The starting design is a 90-residue minibinder of three helices, directed at a bacterial ribose-5-phosphate isomerase. All structures and outcomes described here come from structure prediction, and no binding has been measured.

Target sequence: MGAKPRKRTTADAPVRHGHHHVYVIRLDGAVVSHKSFRDANPQHHLLKACVYVGMTGLTPEERFRQHKRGYKSGKYVQQYGERLLPHLYDRYNPMTYREAVLREKRLTAHLRSLGFGVWQN

Starting binder sequence: QLTLVEKAYKLFKKIRKAYEKKFGKKPSRKVQRRLRIAIVREYAKINGLDYEPPPDYDESEDSEALRQFISDFISENASEFRRLFRRRRQ

Here is the predicted structure of the unmutated complex.
Amino acid sequence: MGAKPRKRTTADAPVRHGHHHVYVIRLDGAVVSHKSFRDANPQHHLLKACVYVGMTGLTPEERFRQHKRGYKSGKYVQQYGERLLPHLYDRYNPMTYREAVLREKRLTAHLRSLGFGVWQN
Amino acid sequence: QLTLVEKAYKLFKKIRKAYEKKFGKKPSRKVQRRLRIAIVREYAKINGLDYEPPPDYDESEDSEALRQFISDFISENASEFRRLFRRRRQ
């Protein structure tokens, strides 16, 4: 489910509305030491990275800095977060809050289907 | 019974313990990453798969002692690597 439809124009791509972003952070592979991570990811291919998927009303860069300094950090993200992976999410942003909630779930499922180990929320 | 990732984690725990015994200290985050890469590379080798390590990995930074330790560990545990990582049809 993508962005809401808008009126067609003669312009190029439609403009997305909203101020929310999904993002993906690469996690250190040490995260597999945690049973909860392994249980959530029985499909994890050994050759694929571990990642965190989230959404925010901030920029992904601002939210990543919050995670790393410990402010309302996602489980595993302060300890294992290494860097953002913009190529996995840039094309979806920005969007409304409700769209970001749905996109976060779909992006998680998509990355798991490609063999990534994924932590969300 | 075990997933592939669980098999790799079992081997990682073993090489981490062997490292601590040989060097008298716990491996740093950088060393642990190198140990995980070595295990994944061996999986790929056993199964004839291509593996490209992360782009921020620079093997020229590995000490000779670390390279020799990894080589020795893989050699000493070769049958376990093959048993855990070889795909079997039943």

The binder gathers Leu4, Ala8, Val40, Tyr43 and Phe85 around the target's loop residue Leu46, while Tyr43, Leu49 and Tyr51 cover the neighbouring Leu47. On its first helix, Val5 meets target Val32 and His44, and Tyr9 meets Ser33 and Arg38. Binder Arg29 and Arg36 form salt bridges with target Asp28, and binder Asp56 with target Arg26.

Each design below makes substitutions in the baseline, the best binder so far, and is compared with it.

## Design 1

Arg36 to Lys, Val40 to Thr and Pro54 to Asn together are predicted to be harmful. No reliable pose emerges. Lysine keeps the charge facing target Asp28 but lacks arginine's broad tip, while threonine brings a hydroxyl to target Leu46; either could matter.

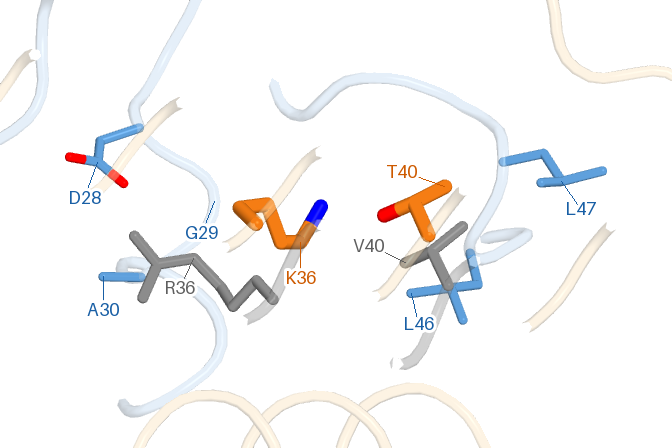
Arg36 to Lys and Val40 to Thr near target Asp28 and Leu46, with old side chains gray, new ones orange and target residues blue. Throughout, dashed lines are the polar contacts of just the one model drawn; a bond that most other predictions lack is treated as absent in the text.

## Design 2

With Val5 to Ile and Ala78 to Pro, computed binding is essentially unchanged. Isoleucine adds target Arg38 and Leu46 to valine's contacts, and binder Glu6 pairs with Arg38, without evident benefit. Position 78 stays off the interface, and the baseline stands.

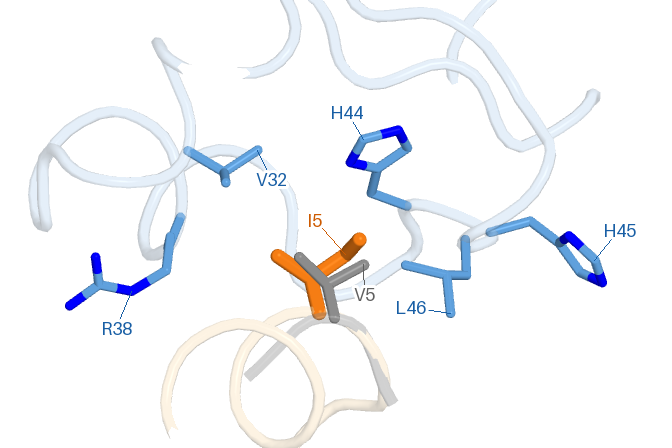
Val5 to Ile among target Val32, Arg38, His44 and Leu46.

## Design 3

Glu6 to Asp, Leu49 to Glu and Pro55 to Glu raise predicted affinity, giving a new baseline. Asp6 forms a salt bridge with target Arg38, which Glu6 only grazed, and Glu55 adds one with target Arg83. Glu49 still rests against target Leu47. The new charge pairs plausibly explain the gain.

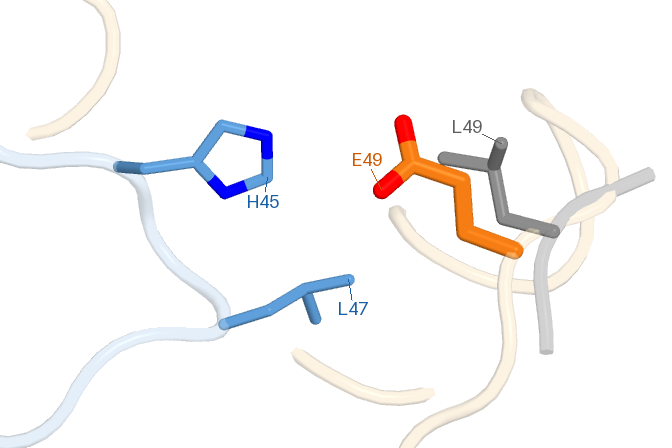
Leu49 to Glu beside target His45 and Leu47.

## Design 4

Glu49 to Asp with Tyr51 to Phe is predicted to bind far more weakly. Both original residues lie on target Leu47. Shortening one and removing the other's hydroxyl leaves the binder's placement uncertain.

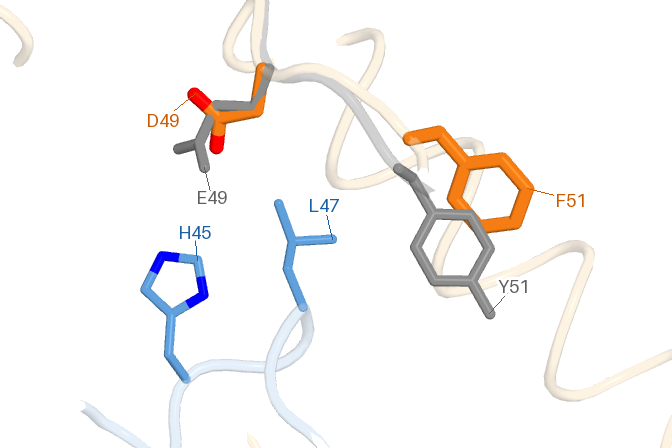
Glu49 to Asp and Tyr51 to Phe, laid onto the earlier pose, near target His45 and Leu47.

## Design 5

Leu4 to Asn and Phe85 to Val are predicted to be harmless but are not kept. Both largely withdraw from target Leu46, and some other contacts lapse, while binder Phe12 gains target Val32. These two positions therefore seem peripheral.

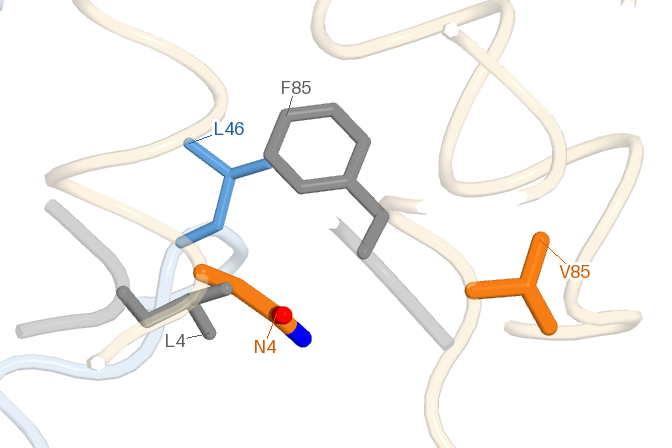
Leu4 to Asn and Phe85 to Val around target Leu46.

## Design 6

Computed binding goes down with Glu49 to Asp and Glu55 to Gln. Asp49 still touches target Leu47, but neutral Gln55 loses the salt bridge to target Arg83, the likelier cause. Since the pose survives Asp49 here, the missing Tyr51 hydroxyl may have contributed in design 4.

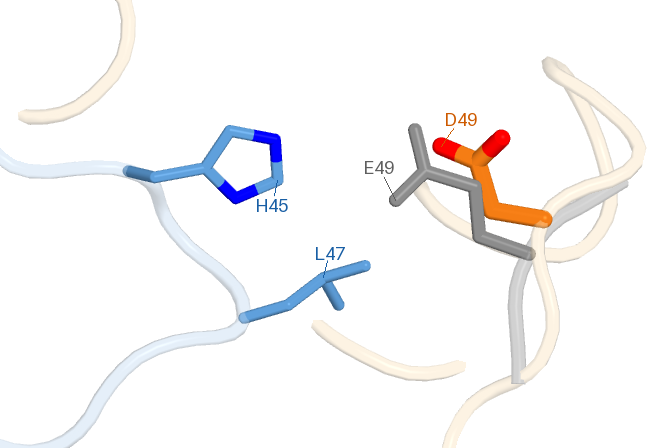
Glu49 to Asp next to target His45 and Leu47.

## Design 7

Combining Leu4 to Glu, Val5 to Leu and Ala8 to Thr lowers predicted affinity sharply. No dependable pose remains. Charge and polarity arrive beside target Leu46 just as the side chain facing target Val32 and His44 changes shape, so the causes cannot be separated.

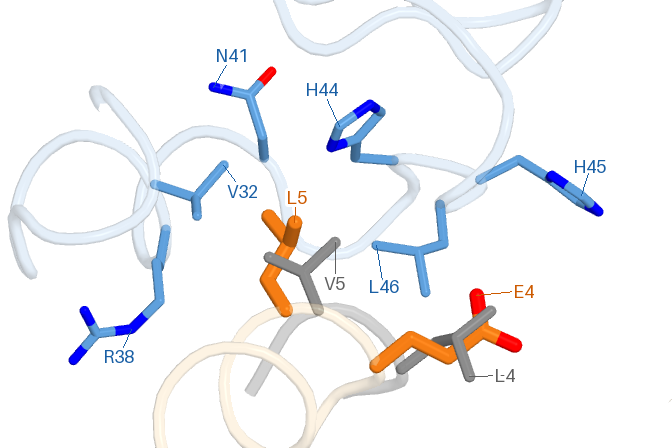
Leu4 to Glu and Val5 to Leu near target Val32, His44 and Leu46.

## Design 8

Leu4 to Ile and Tyr9 to Phe leave predicted affinity about level, and neither is retained. Ile4 only brushes target His44 and Leu46. Phe9 keeps target Ser33 but loses Arg38, suggesting that the tyrosine hydroxyl is dispensable.

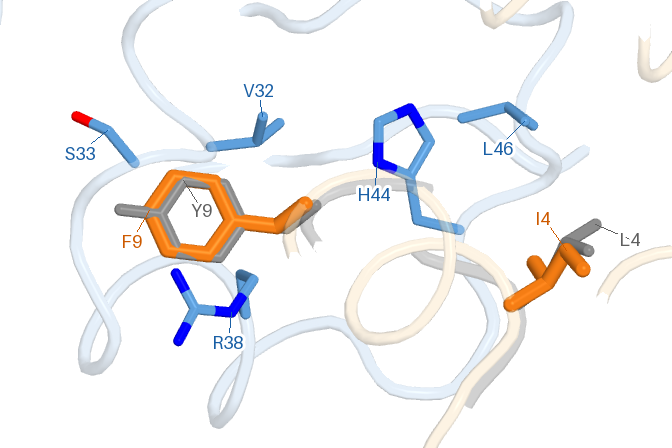
Leu4 to Ile and Tyr9 to Phe near target Ser33, Arg38 and Leu46.

## Design 9

Arg36 to Met with Phe85 to Tyr is predicted to be very harmful. The model cannot place the binder with confidence. Methionine cannot form arginine's salt bridge to target Asp28, and tyrosine adds a hydroxyl near target Leu46.

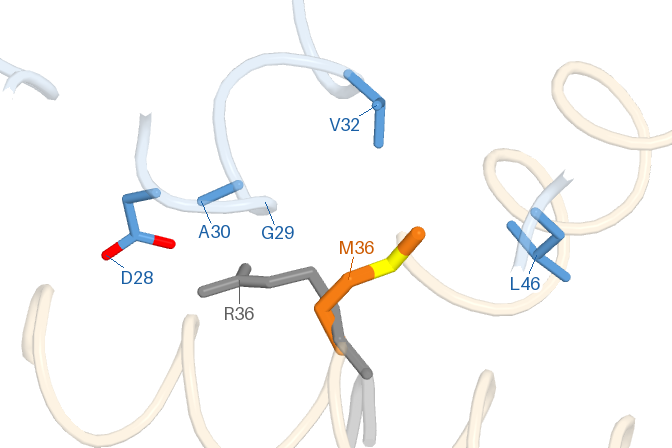
Arg36 to Met facing target Asp28, Gly29 and Ala30.

## Design 10

The pairing of Val5 to Leu and Tyr9 to Phe is predicted to bind more weakly. Its pose is unreliable. Because Phe9 was tolerated in design 8, suspicion falls on Leu5: the site between target Val32, Arg38 and His44 may prefer the beta-branched shape of valine or isoleucine.

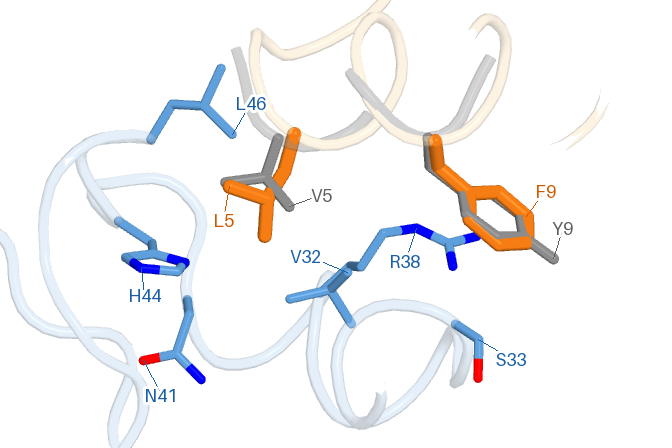
Val5 to Leu and Tyr9 to Phe near target Val32, Ser33, Arg38 and His44.

## Design 11

Predicted affinity is lower with Glu49 to Gln and Phe85 to Met. Gln49 stays on target Leu47, while Met85 scarcely reaches target Leu46. Binder Asp56 also loses its salt bridge to target Arg26, which may account for the decline.

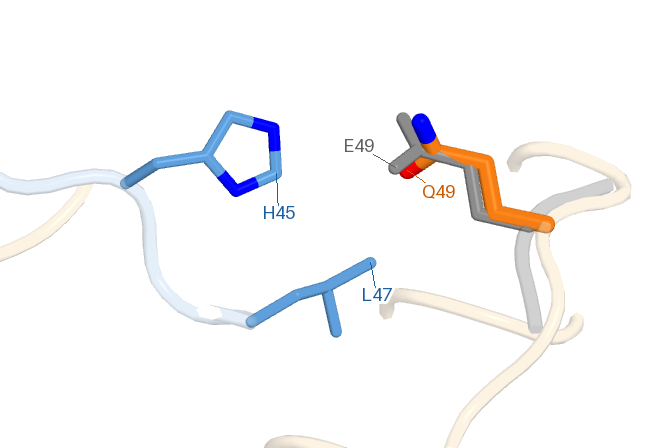
Glu49 to Gln alongside target His45 and Leu47.

## Design 12

Thr3 to Phe and Ala44 to Leu send computed binding far down. Bulky groups replace small ones facing target Pro42 and Leu47, and no trustworthy pose results. Crowding at either site is a possible reason.

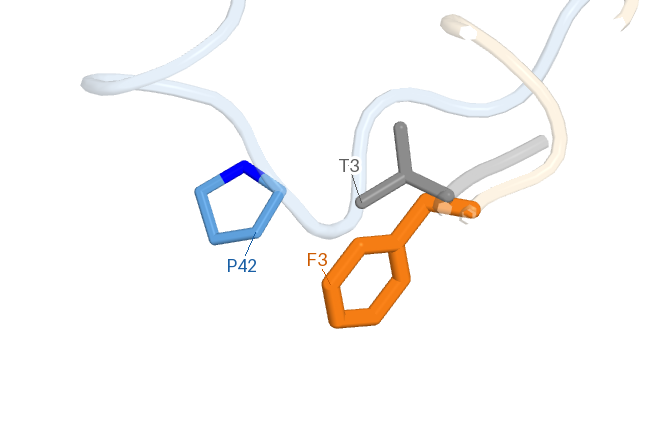
Thr3 to Phe beside target Pro42.

## Design 13

Arg36 to Tyr with Glu49 to Tyr is predicted to bind much more tightly and becomes the baseline. Tyr36 gives up the salt bridge to target Asp28 and lies on Gly29 and Val32; a flat ring may suit the surface a glycine leaves open. Tyr49 keeps target Leu47. Binder Phe12, Arg16 and Arg33 gain target Ala30, Ser33 and Asp28 respectively, suggesting a closer fit along this helix and its preceding loop.

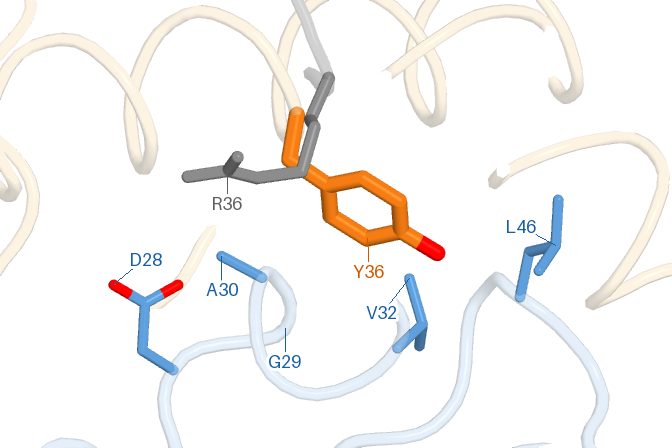
Arg36 to Tyr over target Asp28, Gly29, Ala30 and Val32.

## Design 14

Ala8 to Tyr and Tyr36 to Asn are predicted to be strongly harmful. The pose becomes uncertain. Asparagine removes the ring covering target Gly29 and Val32, and a tyrosine may not fit where alanine meets target Leu46.

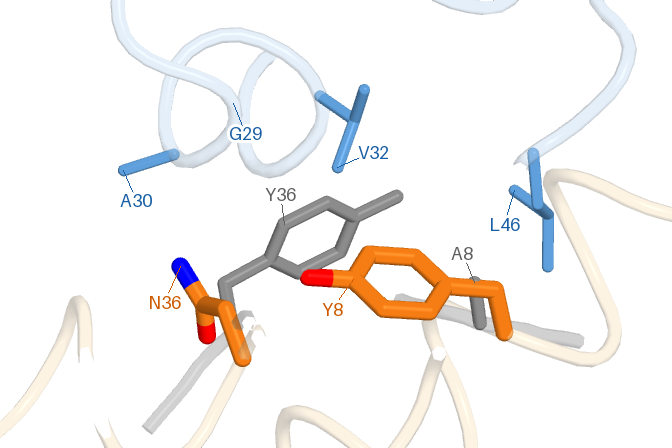
Ala8 to Tyr and Tyr36 to Asn near target Gly29, Val32 and Leu46.

## Design 15

With Ala8 to Met and Tyr49 to Lys, computed binding drops steeply. Both keep their partners, target Leu46 and Leu47, but binder Val5 loses His44 and Val40 loses Leu46. Methionine may wedge the surfaces apart, although the new positive charge could also contribute.

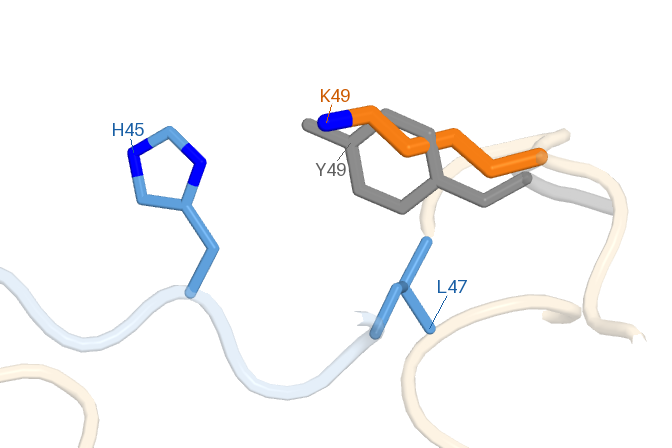
Tyr49 to Lys beside target His45 and Leu47.

## Design 16

Predicted affinity is much lower for Val40 to Leu, Glu61 to Asp and Ala78 to Gly. No convincing pose is found. Only Val40 had a steady contact, with target Leu46, so crowding there is plausible, though glycine could also destabilize the third helix.

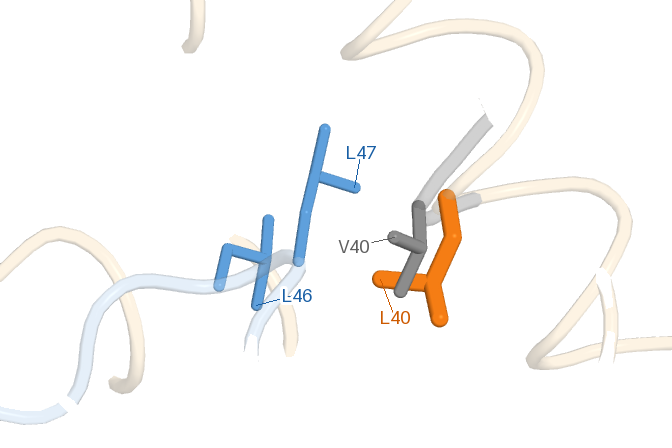
Val40 to Leu near target Leu46 and Leu47.

## Design 17

Leu4 to Ala with Asp56 to Asn is predicted to bind far more weakly. The binder has no assured placement. Position 4 has already tolerated losing most contact with target Leu46, which points toward the removal of the charge paired with target Arg26.

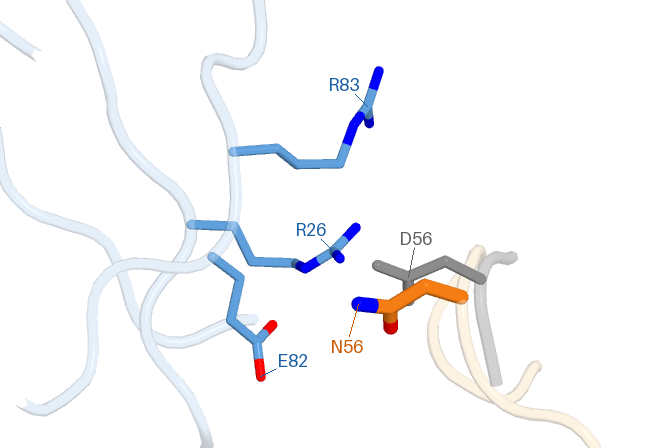
Asp56 to Asn, laid onto the earlier pose, near target Arg26, Glu82 and Arg83.

## Design 18

Arg29 to Gln and Tyr49 to Glu are predicted to be helpful, and both are kept. Gln29 trades a salt bridge with target Asp28 for a hydrogen bond to the backbone of target Gln79. Glu49 remains on target Leu47. That the tyrosine can go suggests Tyr36 supplied much of the gain in design 13.

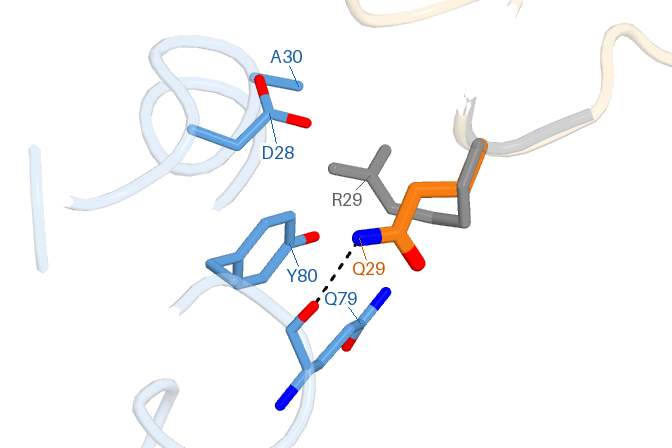
Arg29 to Gln near target Asp28, Gln79 and Tyr80.

## What the target wants

Design 18 is the best overall, with a confidently modelled interface and a predicted affinity far above the start. It carries Asp6, Gln29, Tyr36, Glu49 and Glu55.

Final binder sequence: QLTLVDKAYKLFKKIRKAYEKKFGKKPSQKVQRRLYIAIVREYAKINGEDYEPPEDYDESEDSEALRQFISDFISENASEFRRLFRRRRQ

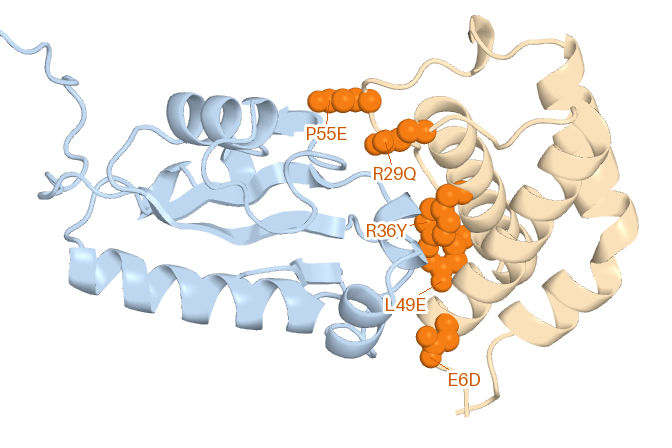
The final complex, with the target pale blue, the binder pale orange and side chains that differ from the start as orange spheres.

The predictions favor a snug, largely nonpolar cradle for target Leu46 and Leu47, built from binder Ala8, Val40, Tyr43, Ala44 and Tyr51, with a beta-branched residue at position 5. They also favor an aromatic ring at 36 over target Gly29 and Val32. Around this core, acidic side chains at 6, 55 and 56 pair with target Arg38, Arg83 and Arg26, and a neutral polar residue at 29 reaches the Gln79 backbone. Position 49 accepts glutamate or tyrosine against Leu47, while 4, 9 and 85 allow some variation.

Because substitutions came in groups, individual roles remain inferences. With that caution, the predictions argue against enlarging binder positions 3, 8, 40 or 44, placing leucine at 5, removing the hydroxyl at 51 or the ring at 36, and neutralizing the acids at 55 and 56.